Substitutions in a nanobody designed against a Eubacteriales antitoxin

Target antitoxin: MGYFDEKFHKREKKYRRNYEIDDSLYVRLEQLSTVYDATITDLVNASLEHLIESEKISLYKKADNDFSVTHTLLIRESNLAGLEELKAKYGVSIYKLVNIAIRNALDES

Starting nanobody (VHH): QVQLVESGGGLVQAGGSLRLSCTASGRTFGIQVMAWFRQAPGKERDRVSAIKWSDGKTWYHDSVKGRFTISRDNAKNTVYLQMNSLKPEDTAVYYCAASLLDSSGPPDNSRYWGQGTQVTVSS

Folding the sequences together gives this model.
């Protein structure tokens, strides 16, 4: 382990992704980003990490008359890989996994 | 990049009506949703109503369903909020917001805000 490895963490690669997020969830994320020193990207990445670690893939129901909006986010490489693994393992779309992750994180906080 | 200008606020007695307008100008390509939020003193900003740009699908907060109507005029890049049967608890600063998708722009915060217009409902 080098001197700088003892002092710092290396930056993980991030990739642009367009995710469709239910707007009722996104409004809650926006509120939290004003409370924490965290961007929407940070909150989504943390939510994805949590889902990947827990694998708590619960049923998600979109609220009646809600709609989803596409957002551009920077997603950590480890979270992209974890999402593909969950999709392969459980047969659940990336759209559903992303929204489940966000809902789970918001409900547990 | 996108400028939003609200109008139509004011003082009205309970039971009255107001119509808010918000016009988007500048780089309006990529608008997905336009929405109205409101914030009363000491309260968090809440979403009141929204309309999807592509298909006109609408959303209303339960507290305003049946009283408020959101609509749009595509030719004018304008959204409206018709507020009927106004109550003192509707008193707030009303903000117009636009959500844009710009695949080449900065990630995260894609929502733009107007300056707000005061609505005051007296009893």
């Amino acid at each position: 382990m080098g001197y700088f490895d003892e002092k710092f963490h290396k930056r993980e690669k991030k990739y642009r992704r367009n995710y469709e997020i239910d707007d009722s969830l996104y409004v809650r994320l926006e509120q939290l980003s004003t409370v924490y020193d965290a961007t929407i990207t940070d909150l989504v990445n943390a939510s994805l990490e949590h889902l990947i670690e827990s694998e708590k893939i619960s049923l998600y129901k979109k609220a009646d008359n809600d709609f989803s909006v596409t957002h551009t986010l920077l997603i950590r490489e480890s979270n992209l890989a974890g999402l593909e693994e969950l999709k392969a393992k459980y047969g659940v779309s990336i759209y559903k996994l992303v929204n489940i992750a966000i809902r789970n994180a918001l409900d547990e906080s | 990049q996108v400028q939003l200008v609200e109008s139509g606020g004011g003082l009205v007695q309970a039971g009255g009506s107001l119509r808010l307008s918000c016009t988007a100008s500048g780089r309006t390509f990529g608008i997905q949703v336009m929405a109205w939020f409101r914030q009363a003193p000491g309260k968090e900003r809440d979403r009141v109503s929204a309309i999807k740009w592509s298909d006109g699908k609408t959303w209303y907060h339960d507290s305003v369903k049946g009283r408020f109507t959101i609509s749009r005029d595509n030719a004018k890049n304008t959204v409206y909020l018709q507020m009927n049967s106004l109550k003192p608890e509707d008193t707030a600063v009303y903000y117009c917001a636009a959500s844009l998708l710009d695949s080449s722009g900065p990630p995260d915060n894609s929502r733009y805000w107007g300056q707000g217009t005061q609505v005051t409902v007296s009893s």

The site centred on the target's Ser68 to Leu74 strand and the preceding loop carrying Phe67, with Asp23, Tyr26, Glu30, Ile40 and Thr41 contributed by nearby helices. At the start, the binder's CDR1 and CDR2 gathered around the Phe67 end, while CDR3 reached the far end of the strand and the helices. Numbering is sequential along each chain and follows no antibody scheme.

All structures and binding effects described here were computed, not measured. Each candidate was built on the best design up to that point, called the reference, and compared with it.

1. When K57F, L101F and R111S were applied together, binding was predicted to weaken, so the starting design remained the reference. Binder Lys57 had touched target Asn65 and hydrogen-bonded to the Asp66 backbone, Leu101 had rested on target Thr70, and Arg111 had formed salt bridges with target Asp23 and Glu30. The candidate gave up two positive charges and gained two aromatic rings, but it could not be placed reliably on the target, leaving the cause unresolved.

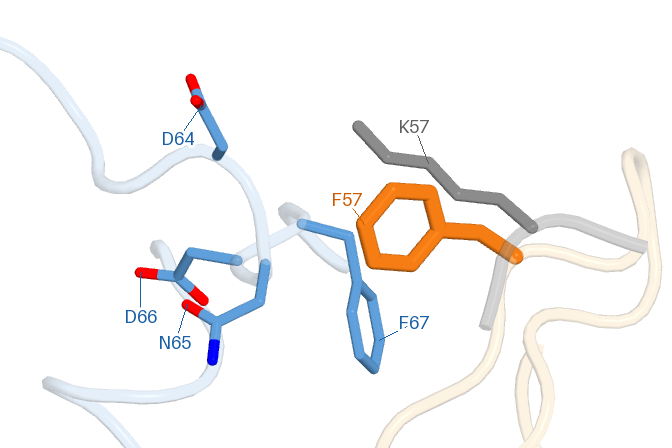
K57F beside target Asp64, Asn65, Asp66 and Phe67, with the old side chain gray, the new one orange and target residues blue. Here and below, any dashes link polar atoms that lie close in one sampled model; a bond that most other predictions lack is treated as absent in the text.

2. Against the reference, P106R with P107G was predicted to give a better binder, and both were carried forward. Neither proline nor arginine at CDR3 position 106 held a steady contact. Pro107 had leaned on target Leu73 and Leu74, whereas glycine only grazed Thr41, Thr72 and Leu73. Hydrogen bonds were also lost elsewhere, so the contacts do not explain the gain. Removing two rigid prolines may have let the loop settle more comfortably.

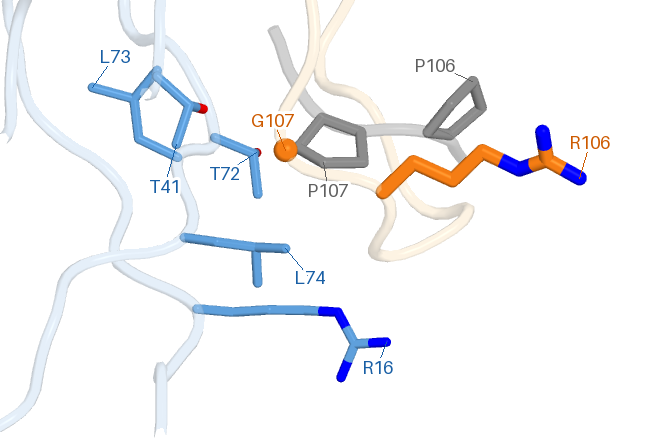
P107G and P106R with target Arg16, Thr41, Thr72, Leu73 and Leu74.

3. With D102Y, the modelled association seemed to deteriorate, and the substitution was dropped. Asp102 in CDR3 had only brushed target Thr72, and tyrosine found no lasting partner, although binder Gln32 regained contact with target Val69. The interface offers little explanation; perhaps the small acidic side chain suited the loop's shape better.

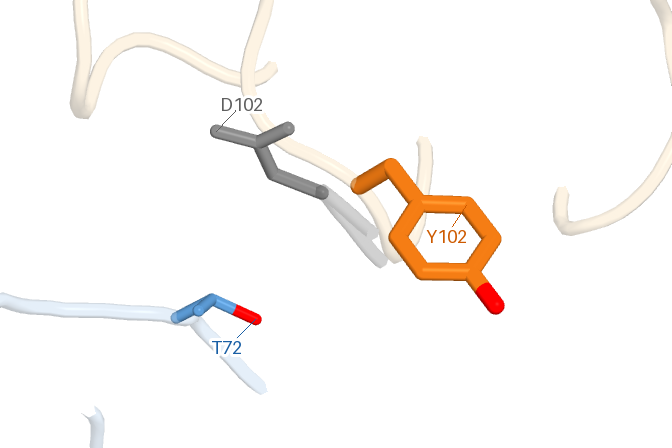
D102Y beside target Thr72.

4. S110R left predicted binding about level with the reference and was not kept. Ser110 in CDR3 had hydrogen-bonded to target His71, while arginine engaged nothing consistently. Binder Gln32 and Leu101 lost their packing against target Thr70, but binder Lys52 picked up target Phe67 and the Ser68 backbone. Gains and losses may have cancelled.

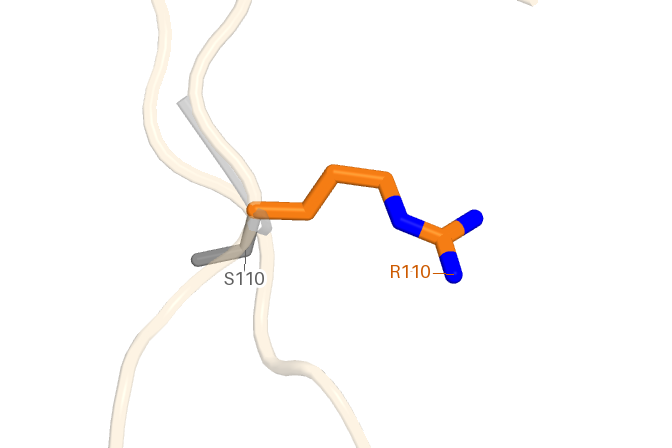
S110R, with the old binder overlaid on the new pose and no target residue near enough to draw.

5. When R111K was applied, binding was expected to strengthen, and this became the reference. The charge was conserved, yet lysine gave up the arginine's salt bridges to target Asp23 and Glu30 and made no steady contact of its own. The binder shifted, bringing its Gln32 against target Val69 and its Lys52 against target Phe67, with a hydrogen bond to the Ser68 backbone. The benefit plausibly came from this repositioning, and those CDR3 salt bridges appeared dispensable.

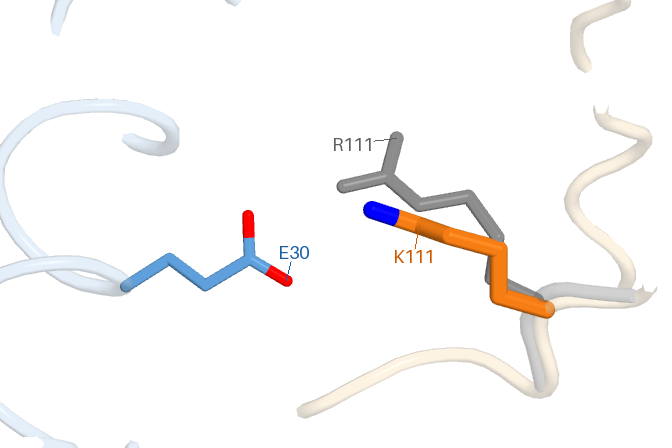
R111K and target Glu30, with the old binder overlaid on the new pose.

6. Compared with the reference, Q32N was predicted to make a poorer binder, so glutamine stayed. In CDR1, Gln32 had lain against target Val69 and Thr70 while hydrogen-bonding to the Thr70 backbone. Asparagine kept the bond but lost the packing, and binder Lys57 came off target Phe67. The amide, now one methylene closer to the backbone, probably lacked the reach to do both jobs.

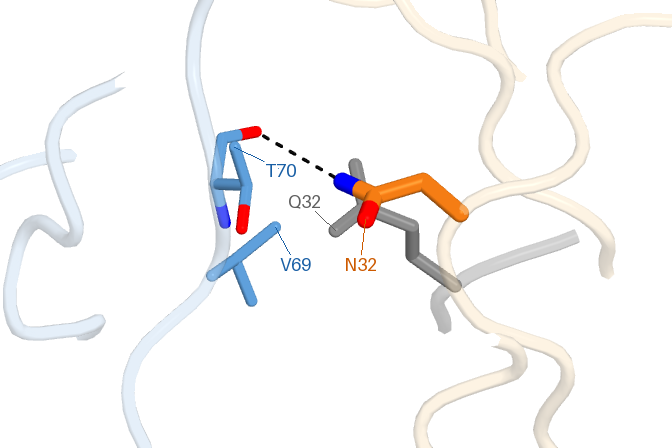
Q32N with target Val69 and Thr70.

7. With G105L, the computed association seemed to deteriorate sharply, and glycine was retained. The backbone of Gly105 in CDR3 had hydrogen-bonded to target Thr41. Leucine exchanged that for packing against target Arg16, Thr72 and Leu74, while binder Gln32, Val33 and Leu101 lost packing at target Val69 or Thr70. Making room for a side chain here apparently disturbed the fit along the strand.

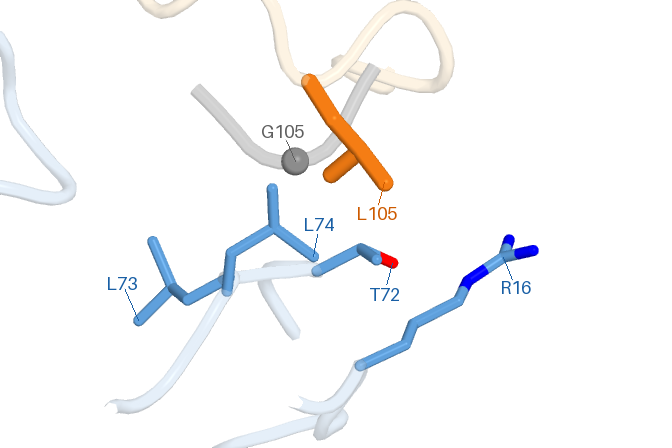
G105L with target Arg16, Thr72, Leu73 and Leu74.

8. K57S came out on par with the reference in predicted binding, and lysine stayed. Serine at this CDR2 position still touched target Phe67, and the backbone of binder Tyr60 gained a hydrogen bond to target Asn65. Neither the length nor the charge of Lys57 seemed essential.

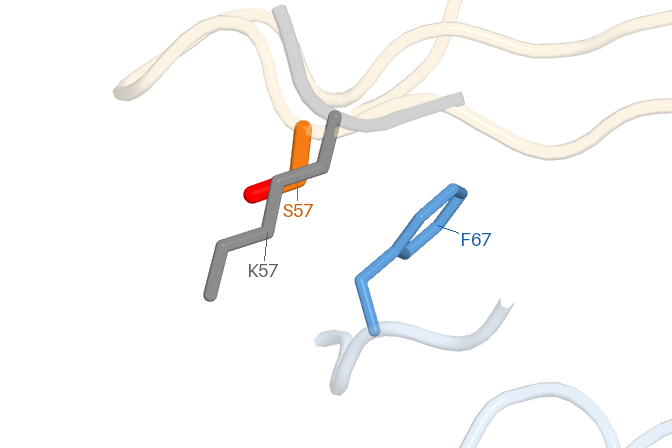
K57S beside target Phe67.

9. When V33L, D108F and N109R were applied, binding was predicted to strengthen, and all three entered the reference. Binder Leu33 kept valine's contact with target Phe67 but lost Val69. Where Asp108 had skimmed target Tyr26, Ile40 and His71, phenylalanine settled against Ser33, Thr39 and Ile40. Binder Asn109 had hydrogen-bonded to target His71 and the Thr70 backbone; arginine instead formed a salt bridge with target Asp23, lay against Tyr26, Val69 and His71, and bonded to Tyr26 through its own backbone. A ring on a partly nonpolar patch and a cation beside an acid both make chemical sense, but no single substitution can be credited.

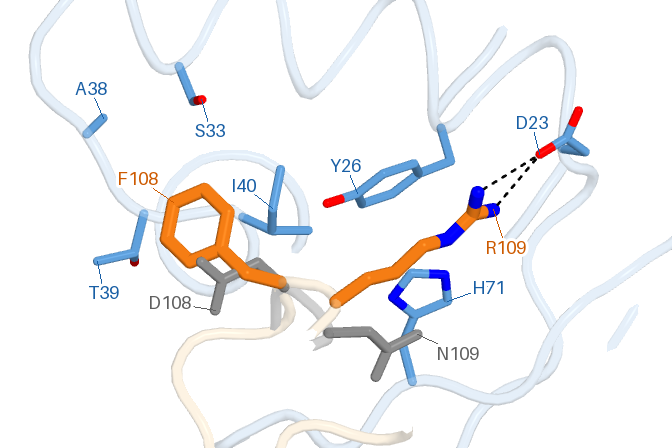
N109R and D108F with target Asp23, Tyr26, Ser33, Ala38, Thr39, Ile40 and His71.

10. Against the reference, Q32F, L101I and R106Q were predicted to give a far poorer binder and were discarded. Phe32 touched target Val69 and His71 but lacked glutamine's hydrogen bond to the Thr70 backbone. Leu101 had sat against target Thr70 and His71, whereas the beta-branched isoleucine scarcely reached Thr70. Arg106 had by now been resting on target Thr39 and pairing its backbone with those of Ile40 and Thr41, and glutamine kept only glancing contacts. Any of these losses could have mattered.

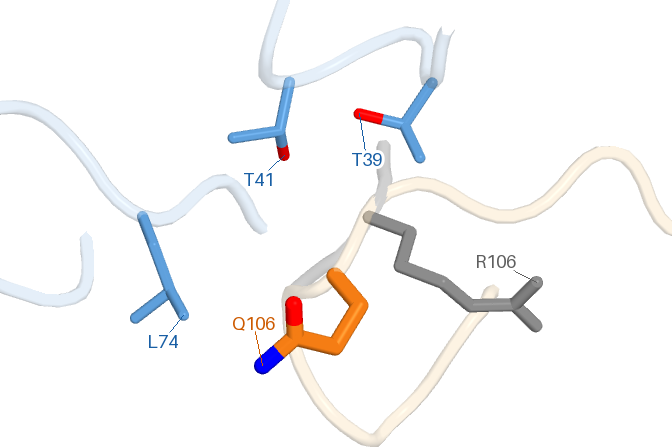
R106Q with target Thr39, Thr41 and Leu74.

11. With G107D and R109N, the modelled association seemed to worsen greatly, so the reference stood. The Gly107 backbone had hydrogen-bonded to target His71 and the Thr72 backbone, and aspartate made neither bond. Asn109 contacted target His71 and Thr72 but lost the arginine's hold on Asp23 and Tyr26. The pose shifted and binder Gly105 lost its hydrogen bonds too, suggesting that this whole stretch of CDR3 had slipped.

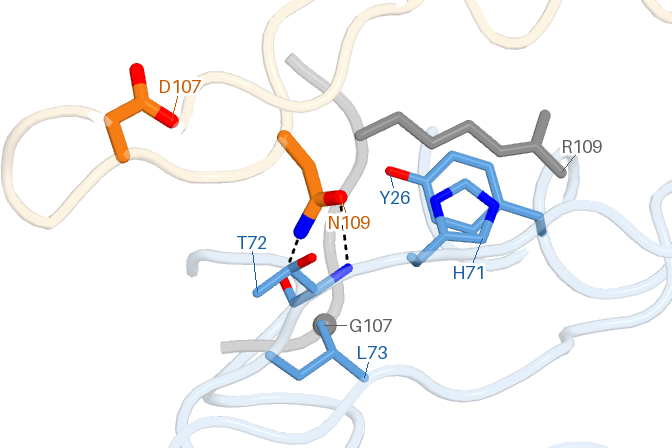
R109N and G107D with target Tyr26, His71, Thr72 and Leu73, the old binder overlaid on the new pose.

12. K57R with G107L was computed as likely to bind more loosely than the reference and was set aside. Arg57 touched target Phe67 as lysine had. Leu107 lost glycine's backbone bonds to target His71 and Thr72 and merely grazed Arg16. The binder moved, breaking the bonds from its Gln32 to target Thr70 and its Gly105 to target Thr41. Bulk at 107 is the likelier cause, though it was not tested alone.

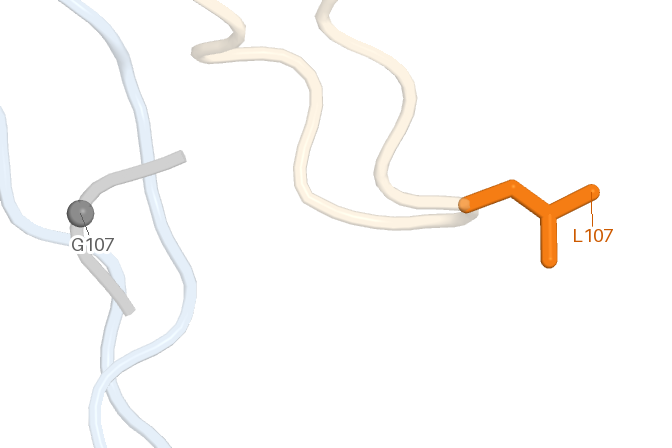
G107L, with the old binder overlaid on the new pose and no target residue close enough to show.

13. When G107F, F108N and R109S were applied, binding was expected to weaken severely, and none was kept. Phe107 lay against target Thr41 and Leu74 but lacked glycine's bonds to the strand. Asn108 and Ser109 made no steady contacts, giving up the aromatic packing and the salt bridge to target Asp23. Binder Gln32 and Gly105 also lost hydrogen bonds, and the new ring apparently could not make up for so much.

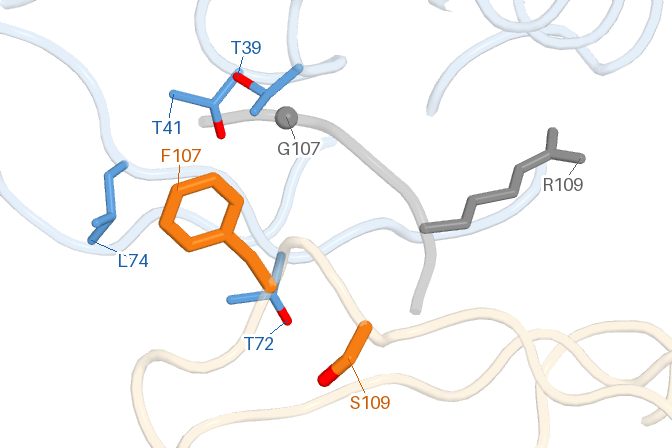
G107F and R109S with target Thr39, Thr41, Thr72 and Leu74, the old binder overlaid on the new pose.

14. Relative to the reference, L33V with K52R was predicted to yield a poorer binder, so Leu33 and Lys52 stayed. Valine touched target Phe67 and recovered Val69, while arginine reproduced lysine's contacts with target Phe67 and the Ser68 backbone. Binder Ala50 and Lys57 even gained contacts. Nothing in these changes explains the decline, and the two substitutions cannot be separated.

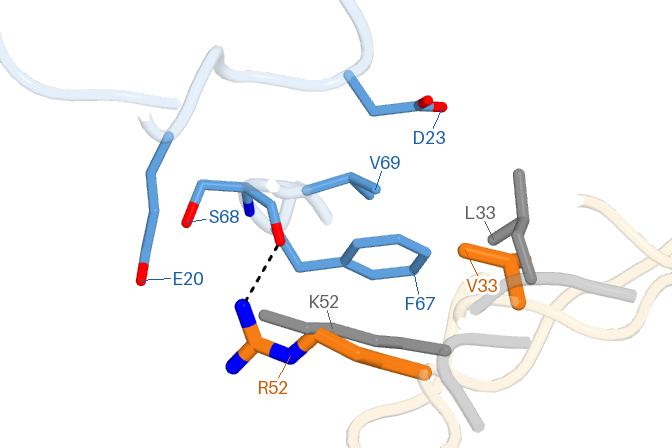
K52R and L33V with target Glu20, Asp23, Phe67, Ser68 and Val69.

15. With T58R, the modelled association seemed to hold, and the reference was unchanged. Threonine and arginine alike only skirted target Asn65 and Phe67. This CDR2 position appeared too peripheral for added length or charge to matter.

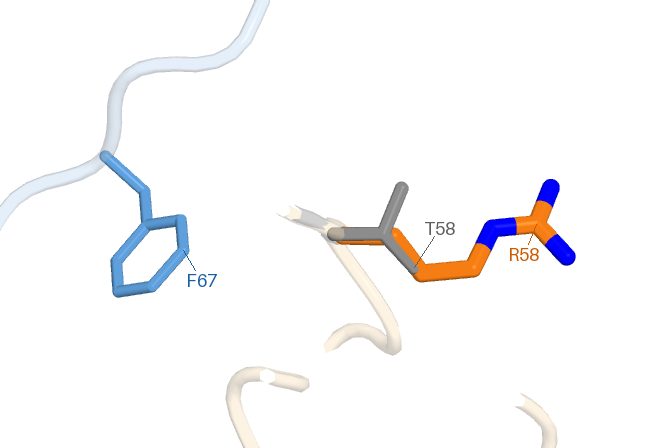
T58R beside target Phe67.

16. G105N was predicted to bind much more loosely than the reference and was rejected. The Gly105 backbone had bonded to target Thr41 and the Leu74 backbone. Asparagine kept no steady contact, and binder Arg109 came away from target Val69. Since polar and nonpolar replacements had each fared badly, glycine's small size or backbone freedom was probably what counted.

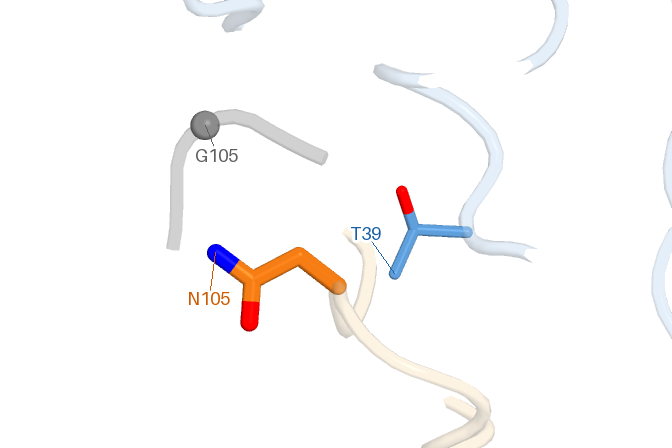
G105N and target Thr39, with the old binder overlaid on the new pose.

17. When A50V, S103Q and G105Y were applied, binding was predicted to weaken, and the reference was retained. Val50 met target Phe67 more fully than alanine had, but binder Trp59 lost that ring. Gln103 lost the backbone bond that serine had made to target Arg16. Tyr105 hydrogen-bonded to target Arg16 and rested against Arg16, Thr72 and Leu74, keeping the backbone bond to Thr41 but not the one to Leu74. That may explain a milder decline than with leucine or asparagine at 105, though the accompanying substitutions cloud the comparison.

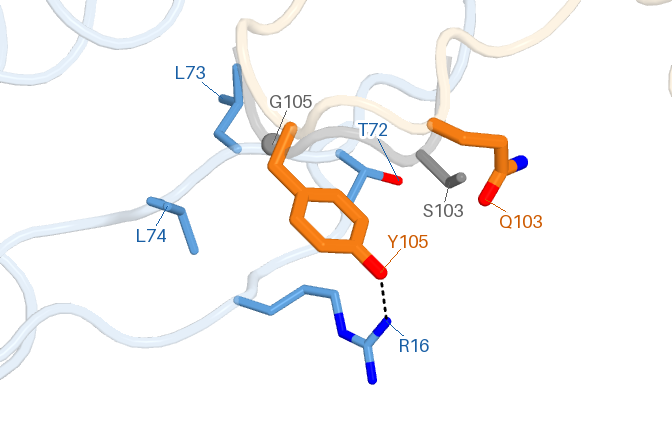
G105Y and S103Q with target Arg16, Thr72, Leu73 and Leu74.

The best design overall was candidate 9, carrying V33L, P106R, P107G, D108F, N109R and R111K. It was predicted to bind far better than the start, and its interface was modelled with confidence.

Final sequence: QVQLVESGGGLVQAGGSLRLSCTASGRTFGIQLMAWFRQAPGKERDRVSAIKWSDGKTWYHDSVKGRFTISRDNAKNTVYLQMNSLKPEDTAVYYCAASLLDSSGRGFRSKYWGQGTQVTVSS

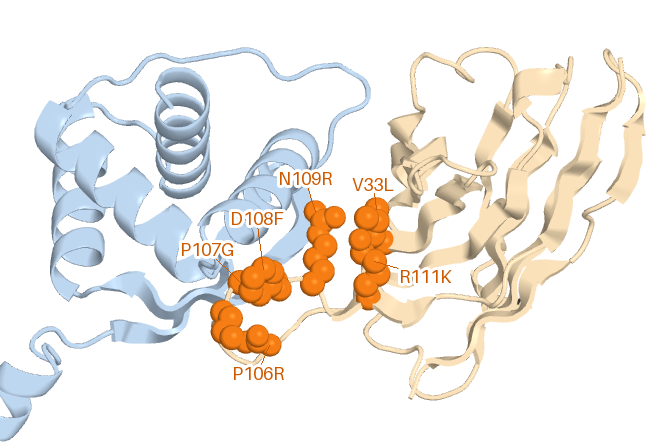
The final complex, with the target pale blue, the binder pale orange and side chains that differ from the start as orange spheres.

For this target, the predictions favored a CDR3 whose backbone at positions 105 to 107 could hydrogen-bond to target Ile40, Thr41, His71, Thr72 and Leu74, with glycine at both 105 and 107. The preferred loop also had Arg106 against target Thr39, an aromatic Phe108 against target Ile40, and a long, cationic Arg109 reaching target Asp23 and Tyr26, although these arrived only in combinations. Along the strand, the favored design had Leu101 on target Thr70 and His71, and Gln32 as an amide long enough to both pack and hydrogen-bond. Binder Leu33, Lys52, Lys57 and Trp59 supplied aliphatic and aromatic surface around target Phe67.

The predictions argued against side chains at binder positions 105 and 107, even ones that added packing, and against a shorter amide at 32 or tyrosine at 102. Serine at 57 and arginine at 58 or 110 were tolerated without gain, while lysine was preferred to arginine at 111 despite the salt bridges it gave up.